Engineer: We have an antibody Fv against a DUF1844 domain-containing protein from unclassified Candidatus Omnitrophota. How does the starting design sit?

Target: MNLVTSLGMQAMMHLGEIPHPETNQPEEDLQAAREMIELLMALQEKTRGGLSLQEDKTLSGLVSELQIKFSQKA

Starting design: VH: QVKLQQSGAEFVKAGASVKLSCKTSGYTSTNYYIHWVKQSPGQGLEWIGEILLDGGGTNYNQKFKGKATLTVDKSSSTAYMHLNSLTSEDSAVYYCTSVGVFSSSWGQGTTVTVSS VL: DIELTQSPLSLPVSLGDQASISCTSSQSLDHPFLPPMFHWYLQKPGQSPKLLIYTVSFLASGVPDRFSGSGSGTDFTLKISRVEAADLGIYFCSQYYNDELTFGGGTKLEIK

Computed backbone of the complex, before any changes:
Amino acid sequence: MNLVTSLGMQAMMHLGEIPHPETNQPEEDLQAAREMIELLMALQEKTRGGLSLQEDKTLSGLVSELQIKFSQKA
Amino acid sequence: QVKLQQSGAEFVKAGASVKLSCKTSGYTSTNYYIHWVKQSPGQGLEWIGEILLDGGGTNYNQKFKGKATLTVDKSSSTAYMHLNSLTSEDSAVYYCTSVGVFSSSWGQGTTVTVSS
Amino acid sequence: DIELTQSPLSLPVSLGDQASISCTSSQSLDHPFLPPMFHWYLQKPGQSPKLLIYTVSFLASGVPDRFSGSGSGTDFTLKISRVEAADLGIYFCSQYYNDELTFGGGTKLEIK
């Protein structure tokens, strides 16, 4: 399992979009969701220039998608 | 909350051109792609190409190079597809769509009917 | 080009039946750094496709839990545990890797 996928899934869980693995229920924690998104943004910045075009496109799109979902909850 | 609203049906003669539009809303930035997809009657879905709203970068399915041209108006958040030299084989429903890791949104489709 | 091959093309059922739809990719969709961008859509007559299952196995909002998705590599499966009338229509798989969005040929779920 890779870091990008793990952080993305954790953000989705904290946004209440997928069930929490321990409770099997959607649970919103917008502070934790923001932290996961910020980690993805930091990863995007730290890897700038080192990713393939497809990798960069997917990571950028993922960050954007999660930011949209976050704004819908705020 | 992301929404894609497409322009109305087009009835055109063979040899003409048409420009379809896809107005987007609900995005927090312009860093997203809009895809165009063709669905002919009784057929599946064919990807035509994609365009980045920010800057207008494109990728095309080779089959549609020369037929379709994708453009954007960033200020109105609207993507456009121009189809040239229309034939009856271009009669179809055309969709715009966005595709993410965890989501996908589709416009309602625009029917293009090409008469001889 | 990545090709997606769906099977069957037509799936006649009675209401209450189990249903299973296969989608096979010409290349592995596994990636060490990218999430799986493999989705299932349902298209009802006169409507645009609607996202049903995203990222192989997660249900889109409002999709009942009688739907499930599974798979990895080249082989993916959508299952319906008990078909209802609202489930009839054409199912498409899709992938978005290598700068290409491609679709399976579709599976029509219809009444016997």

Analyst: It lies across a largely helical surface. In CDR-H3, heavy-chain Phe102 rests among target Gly8, Met9, Met12, Leu62, Glu65 and Leu66, while the loop hydrogen-bonds to Glu65. Target Lys57 forms salt bridges with heavy-chain Glu50 and light-chain Asp99, and CDR-L1 covers target Thr5, Glu55 and Thr58. Numbering is sequential along each chain. All structures and binding outcomes here are computed, not measured.

Engineer: How does heavy-chain F102P alter recognition of the target?

Analyst: Predicted recognition worsens sharply. No reliable pose emerges, so the parent, our best design so far, stays. Proline lacks both the reach of phenylalanine and a backbone NH, so it probably sacrifices hydrophobic contact and the bond to target Glu65.

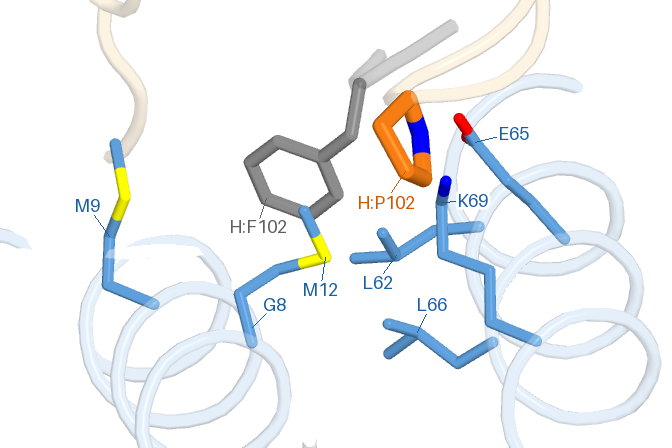
Heavy-chain F102P, laid onto the parent's pose near target Met9, Met12, Leu62 and Glu65, with the old side chain gray, the new one orange and target residues blue. Throughout, dashed lines are the polar contacts of just the one model drawn; the description keeps to bonds found in a majority of the models.

Engineer: Is the heavy-chain Y27L variant predicted to bind weaker than the parent, or stronger?

Analyst: Probably neither; the predictions are roughly equal. Both side chains at this CDR-H1 position only graze target Ile68, so little seems to depend on the ring. Tyrosine stays.

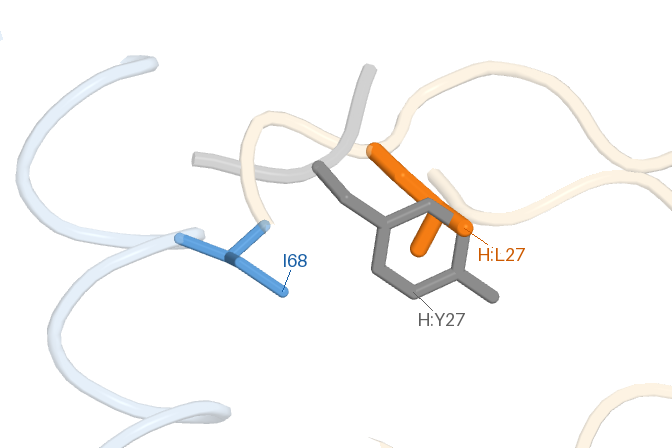
Heavy-chain Y27L beside target Ile68.

Engineer: Explain what light-chain L34V does to binding.

Analyst: It leaves predicted binding about unchanged. The smaller valine keeps this CDR-L1 position against target Glu55 and Thr58. A backbone hydrogen bond to target Asn2 appears, and light-chain Tyr97 meets target Gln54, but these bring no clear gain. Leucine stays.

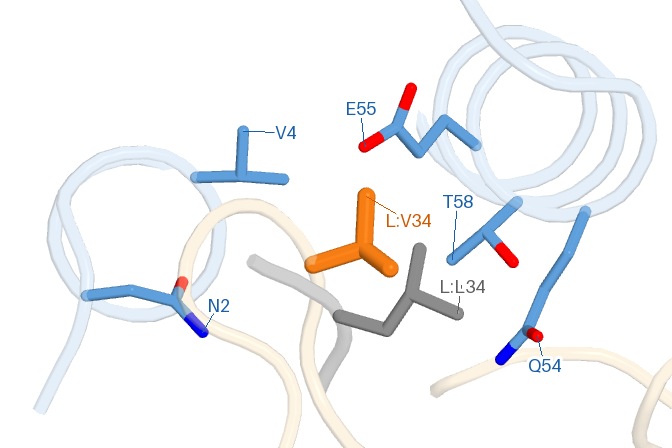
Light-chain L34V with target Asn2, Glu55 and Thr58.

Engineer: Suppose heavy-chain F102L is introduced. What happens to binding?

Analyst: It is predicted to improve. Leucine gives up target Gly8 but retains Met9, Met12, Leu62, Glu65 and Leu66, along with the backbone bond to Glu65. A branched aliphatic side chain may fit between these helical residues more comfortably than a flat ring. This becomes the parent.

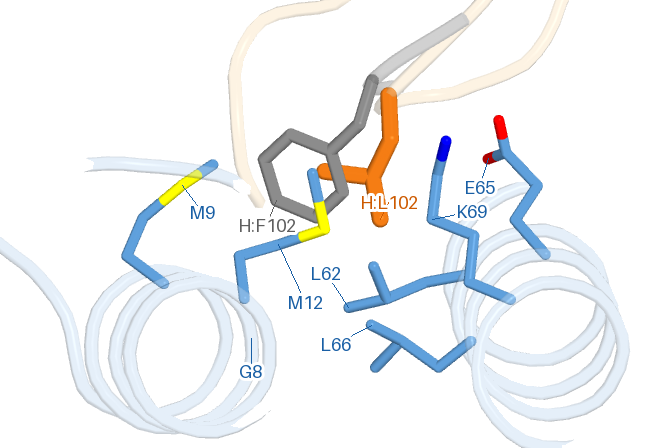
Heavy-chain F102L among target Met9, Met12, Leu62 and Leu66.

Engineer: How do heavy-chain T28M and V101I together alter recognition?

Analyst: Predicted recognition worsens. Both reach further: in CDR-H1, Met28 adds target Ser71 to Ile68, and in CDR-H3, Ile101 adds target Thr58 to Leu62. However, heavy-chain Leu102 loses target Met9, and CDR-L1 loses Asn2 and Val4. The added bulk may shift the Fv, though either substitution could be responsible. Neither is kept.

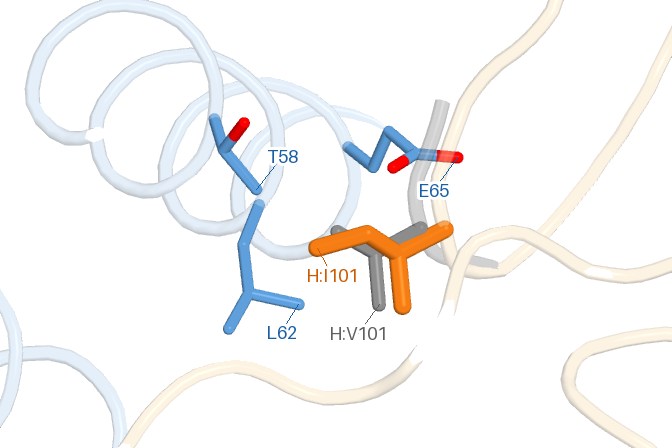
Heavy-chain V101I near target Thr58, Leu62 and Glu65.

Engineer: Is the variant with light-chain L34I and A60D expected to bind weaker or stronger?

Analyst: Stronger, the prediction says. Ile34 trades target Val4 for Gln54 while retaining Asn2, Glu55 and Thr58. Light-chain His31 loses a hydrogen bond to target Glu55, but neighbouring Phe33 now nestles against target Val4, Leu43 and Leu59, a hydrophobic patch that suits its ring. Position 60, in CDR-L2, has no lasting contact before or after. Better seating of CDR-L1 is plausible, but the credit belongs to the pair, and both carry forward.

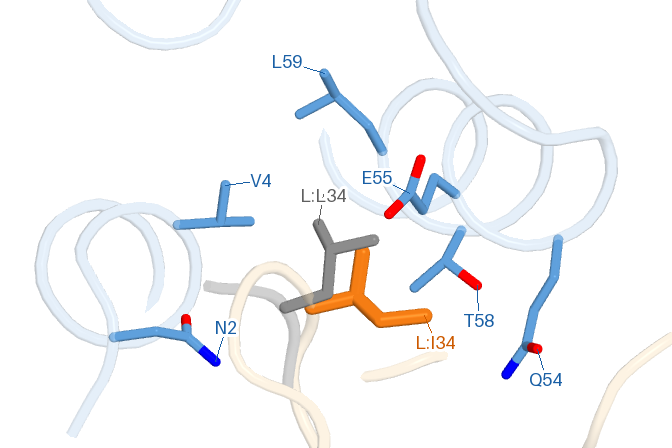
Light-chain L34I with target Asn2, Val4, Gln54, Glu55 and Thr58.

Engineer: Explain what light-chain Y97F does to binding.

Analyst: Predicted binding stays about level. Without the hydroxyl, this CDR-L3 ring only brushes target Gln54, where tyrosine rests against it. That contact appears to matter little, and the parent stands.

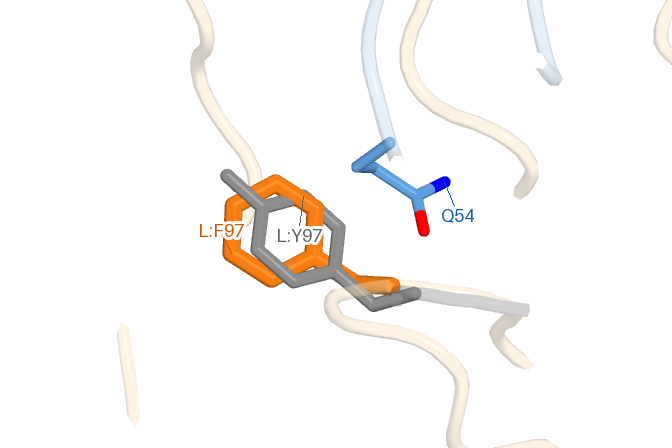
Light-chain Y97F beside target Gln54.

Engineer: Suppose we introduce heavy-chain E50I and light-chain Y96F. What happens?

Analyst: Binding is expected to weaken. Target Lys57 loses its salt bridge to Glu50 in CDR-H2, plus the hydrogen bond and ring contact from Tyr96 in CDR-L3. Neither nonpolar replacement can satisfy a charged amino group, which may explain the decline, although their shares are unknown. Heavy-chain Leu102 gains target Lys69, but the pair is dropped.

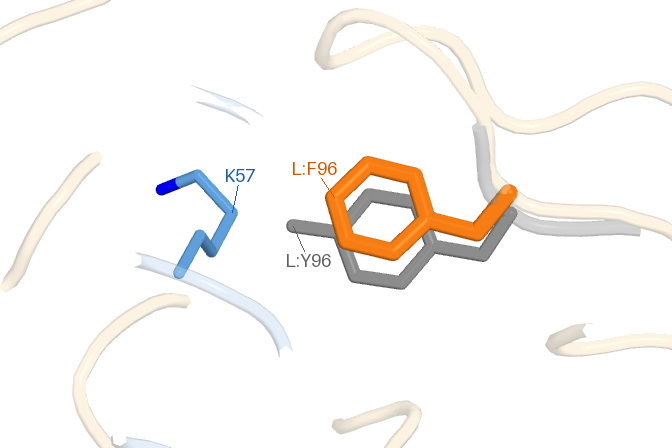
Light-chain Y96F near target Lys57.

Engineer: How do light-chain P35T and Y96D alter recognition?

Analyst: Predicted recognition worsens greatly. Thr35 hydrogen-bonds to target Thr5 but loses Thr58. Asp96, despite its complementary charge, hardly reaches target Lys57, and light-chain Tyr97 loses target Gln54. Aspartate may be too short to replace tyrosine, and removing proline may loosen CDR-L1. Neither carries forward.

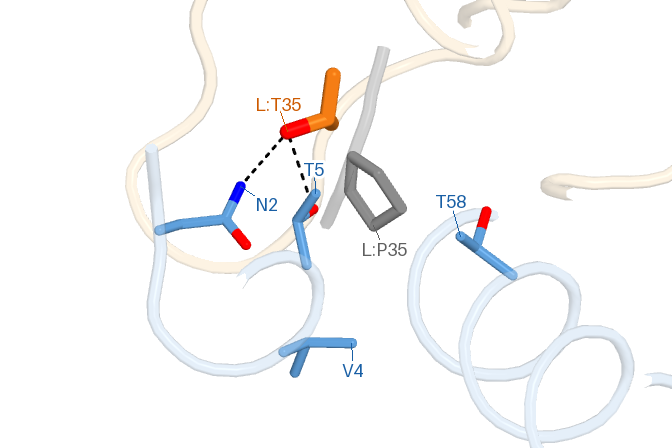
Light-chain P35T near target Thr5 and Thr58.

Engineer: With heavy-chain G26F and light-chain P36I and F58Y, is the Fv predicted to bind weaker or stronger?

Analyst: Stronger, by the prediction. Tyr58 in CDR-L2 lies against target Met9 and Ile18, just as phenylalanine does. Phe26 in CDR-H1 and Ile36 in CDR-L1 make no persistent target contact, and Gly26's faint touch on target Ile68 goes. Elsewhere, heavy-chain Leu102 gains target Lys69 and light-chain Pro35 loses Thr58. These contacts do not explain the gain or single out a substitution. All three enter the parent.

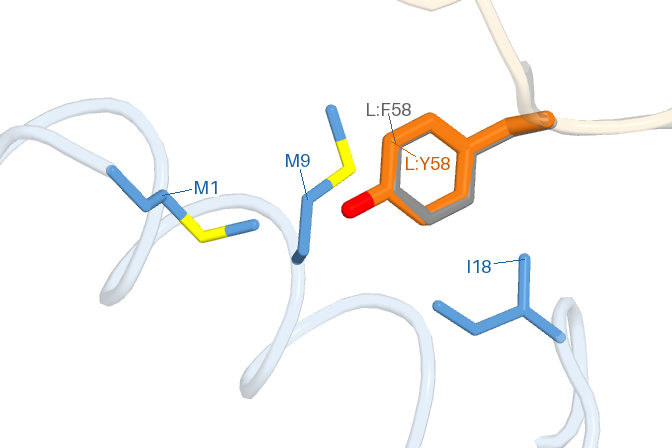
Light-chain F58Y with target Met1, Met9 and Ile18.

Engineer: Explain what heavy-chain Y33E and N59L with light-chain Y97D do to binding.

Analyst: They leave predicted binding roughly unchanged. Heavy-chain positions 33 and 59 draw back from target Lys57, which also loses light-chain Tyr96 and Asp99. Meanwhile Asp97 makes a backbone bond to target Gln54, and light-chain Asn98 contacts Lys57 and hydrogen-bonds to target Thr58. The new contacts may offset the losses, suggesting this polar network can rearrange. The parent stays.

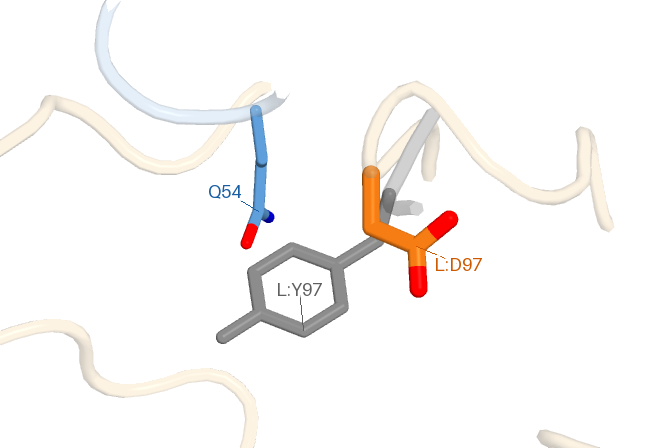
Light-chain Y97D beside target Gln54.

Engineer: Suppose heavy-chain S103N and light-chain Y54M go in. What happens?

Analyst: Predicted binding weakens a great deal. Asn103 keeps the backbone bond to target Glu65 but loses the one from serine's hydroxyl. Framework Tyr54 lies against target Met9, whereas its methionine replacement only skims target Met12. Either loss could matter, and both substitutions are discarded.

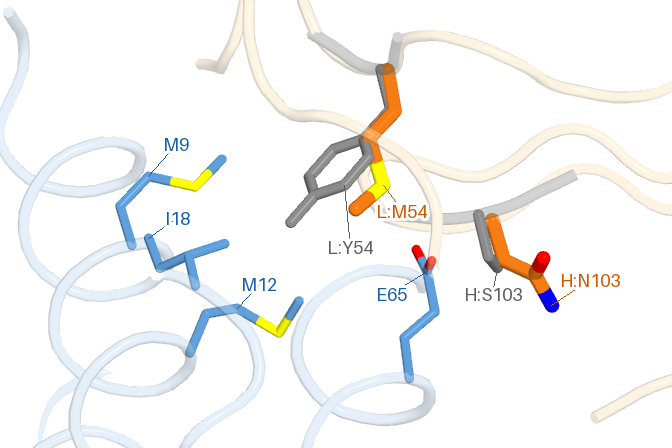
Heavy-chain S103N and light-chain Y54M near target Met9, Met12 and Glu65.

Engineer: How does light-chain Y54F alter recognition?

Analyst: Predicted recognition is essentially unchanged. Phenylalanine retains target Met9 and adds Met12. Aromatic rings pair well with methionine, and the hydroxyl seems dispensable here. With no clear gain, tyrosine stays.

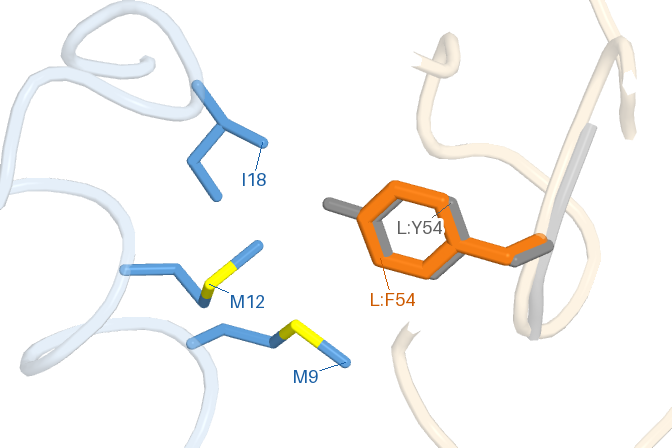
Light-chain Y54F near target Met9, Met12 and Ile18.

Engineer: Is a variant carrying heavy-chain L102V and S103E with light-chain I34Q expected to bind weaker or stronger?

Analyst: Probably neither; the two are predicted to be about equal. Val102 holds target Met9, Met12, Leu62 and Glu65 but falls short of Leu66 and Lys69. Glu103 keeps its backbone bond and replaces serine's hydroxyl bond with a salt bridge to target Lys69, though it brings negative charge close to Glu65. Gln34 loses target Glu55, while light-chain Phe33 gains a backbone bond to target Asn2. Gains and losses may cancel, and the parent stands.

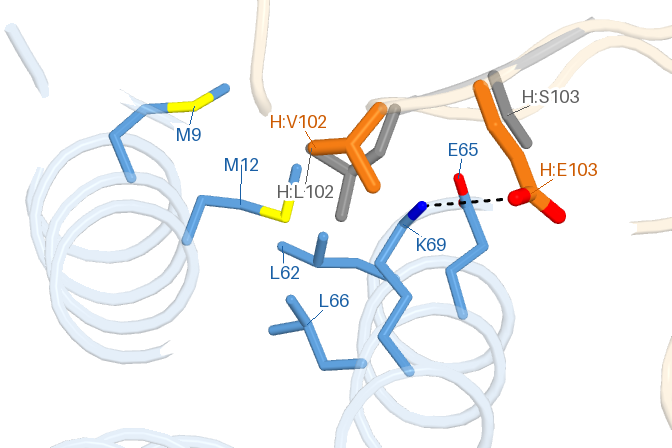
Heavy-chain L102V and S103E near target Leu62, Glu65, Leu66 and Lys69.

Engineer: Explain what heavy-chain S104A with light-chain Y97F and E100Q does to binding.

Analyst: It leaves predicted binding much the same. Heavy-chain position 104 and light-chain position 100, both in third CDRs, stay clear of the target. Phe97 again loosens the contact with target Gln54, with no apparent cost. None is kept.

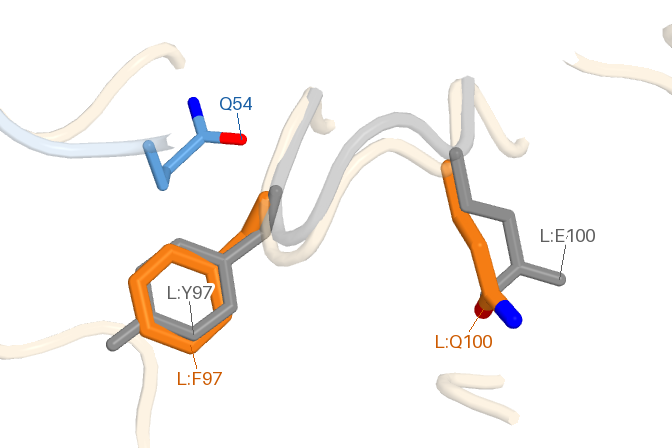
Light-chain Y97F and E100Q with target Gln54.

Engineer: Suppose heavy-chain L102F is introduced into this parent. What happens?

Analyst: Binding is predicted to weaken. The ring regains target Gly8 and keeps the backbone bond to Glu65, but no longer lies against Glu65, Leu66 or Lys69. Light-chain Tyr58 also loses target Ile18, while heavy-chain Gln1 gains a backbone bond to target Gln72. Leucine is now favored over phenylalanine in two backgrounds, which supports a better aliphatic fit, and it stays.

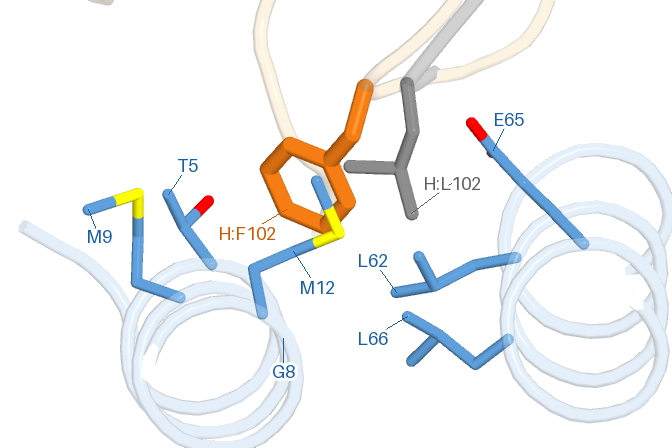
Heavy-chain L102F among target Gly8, Met9, Met12 and Leu62.

Engineer: How do light-chain P35L, Y58S and Y97I alter recognition?

Analyst: Predicted recognition worsens markedly. Leu35 trades target Val4 for Leu62, and light-chain His31 and Ile34 lose their backbone bonds to target Asn2. The small Ser58 loses target Ile18 and scarcely reaches Met9, which heavy-chain Leu102 also loses. Ile97 only grazes target Gln54. A reshaped CDR-L1 and an uncovered Met9 are both plausible causes. The set is dropped.

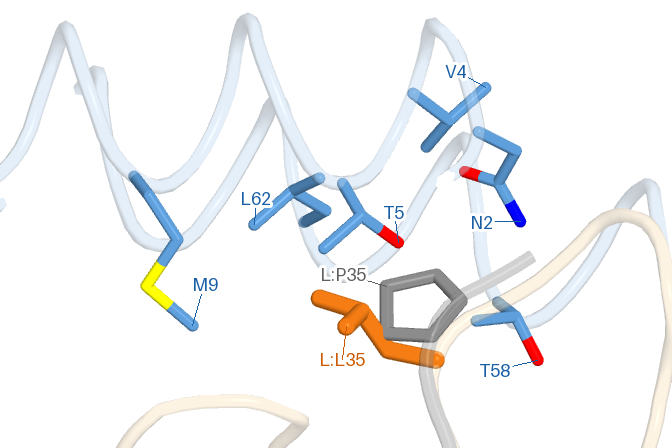
Light-chain P35L near target Asn2, Val4, Thr5 and Leu62.

Engineer: With heavy-chain G100L and S103D and light-chain P35L, is the Fv predicted to bind weaker or stronger?

Analyst: Much weaker, according to the prediction. Leu100 presses against target Glu65, where glycine makes only slight contact, and Asp103 loses both of serine's hydrogen bonds to it. Leu35 loses target Val4, while heavy-chain Leu102 and light-chain Thr55 lose target Met9. Crowding and charge repulsion at Glu65 may contribute, as may removing proline, but none is isolated. The parent stays.

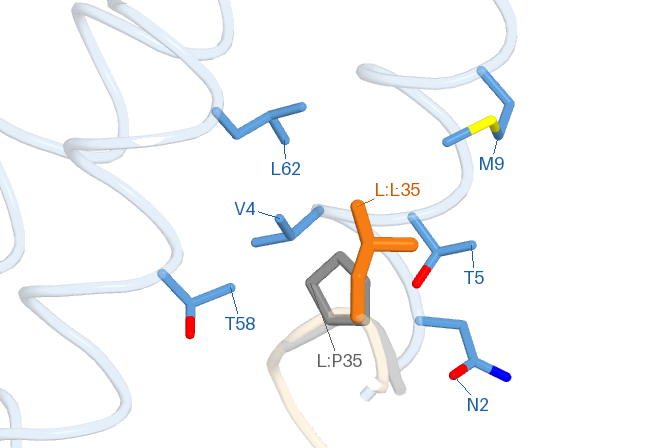
Light-chain P35L near target Val4, Thr5 and Met9.

Engineer: Which design comes out best overall?

Analyst: The one carrying heavy-chain G26F and F102L with light-chain L34I, P36I, F58Y and A60D. It is predicted to bind far better than the start, with a confidently modelled interface.

Final design: VH: QVKLQQSGAEFVKAGASVKLSCKTSFYTSTNYYIHWVKQSPGQGLEWIGEILLDGGGTNYNQKFKGKATLTVDKSSSTAYMHLNSLTSEDSAVYYCTSVGVLSSSWGQGTTVTVSS VL: DIELTQSPLSLPVSLGDQASISCTSSQSLDHPFIPIMFHWYLQKPGQSPKLLIYTVSYLDSGVPDRFSGSGSGTDFTLKISRVEAADLGIYFCSQYYNDELTFGGGTKLEIK

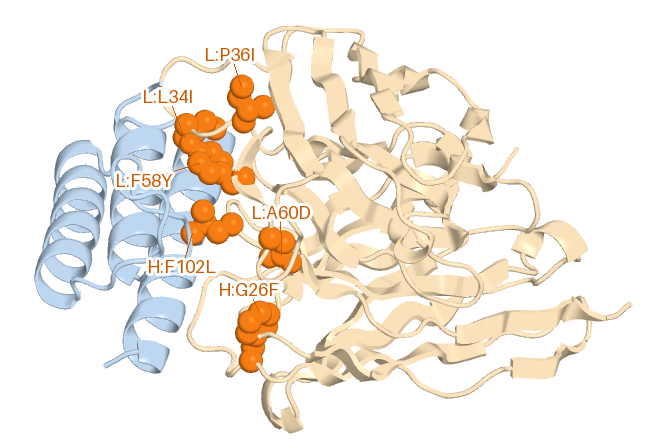
The final complex, with the target pale blue, the binder pale orange and side chains that differ from the start as orange spheres.

Engineer: So what does this target want from a binder?

Analyst: The predictions favor an aliphatic side chain at heavy-chain 102, among target Met9, Met12, Leu62 and Leu66. Leucine beats phenylalanine, valine is tolerated alongside other substitutions, and proline is strongly disfavored. The backbone of heavy-chain 101 to 103 should bond to target Glu65, aided by Ser103's hydroxyl. Glutamate at 103, reaching target Lys69, is tolerated in combination, whereas the variants with asparagine or aspartate fare poorly.

On the light chain, they favor aromatic rings at 54 and 58 over target Met9, and a CDR-L1 with Phe33 on the patch around target Val4, Ile34 against Glu55 and Thr58, and backbone bonds to Asn2. Every variant replacing Pro35 is predicted to bind far worse, though each carries other substitutions. Target Lys57 appears to want polar or acidic partners, here heavy-chain Glu50 and light-chain Tyr96 and Asp99, with some freedom in their arrangement. Heavy-chain 27 and light-chain 97 look more forgiving.

Avoid stripping Lys57 of partners without replacement, and be wary of extra bulk at heavy-chain 100 and 101. Watch the contact between heavy-chain Leu102 and target Met9, since every variant that loses it is predicted to bind worse.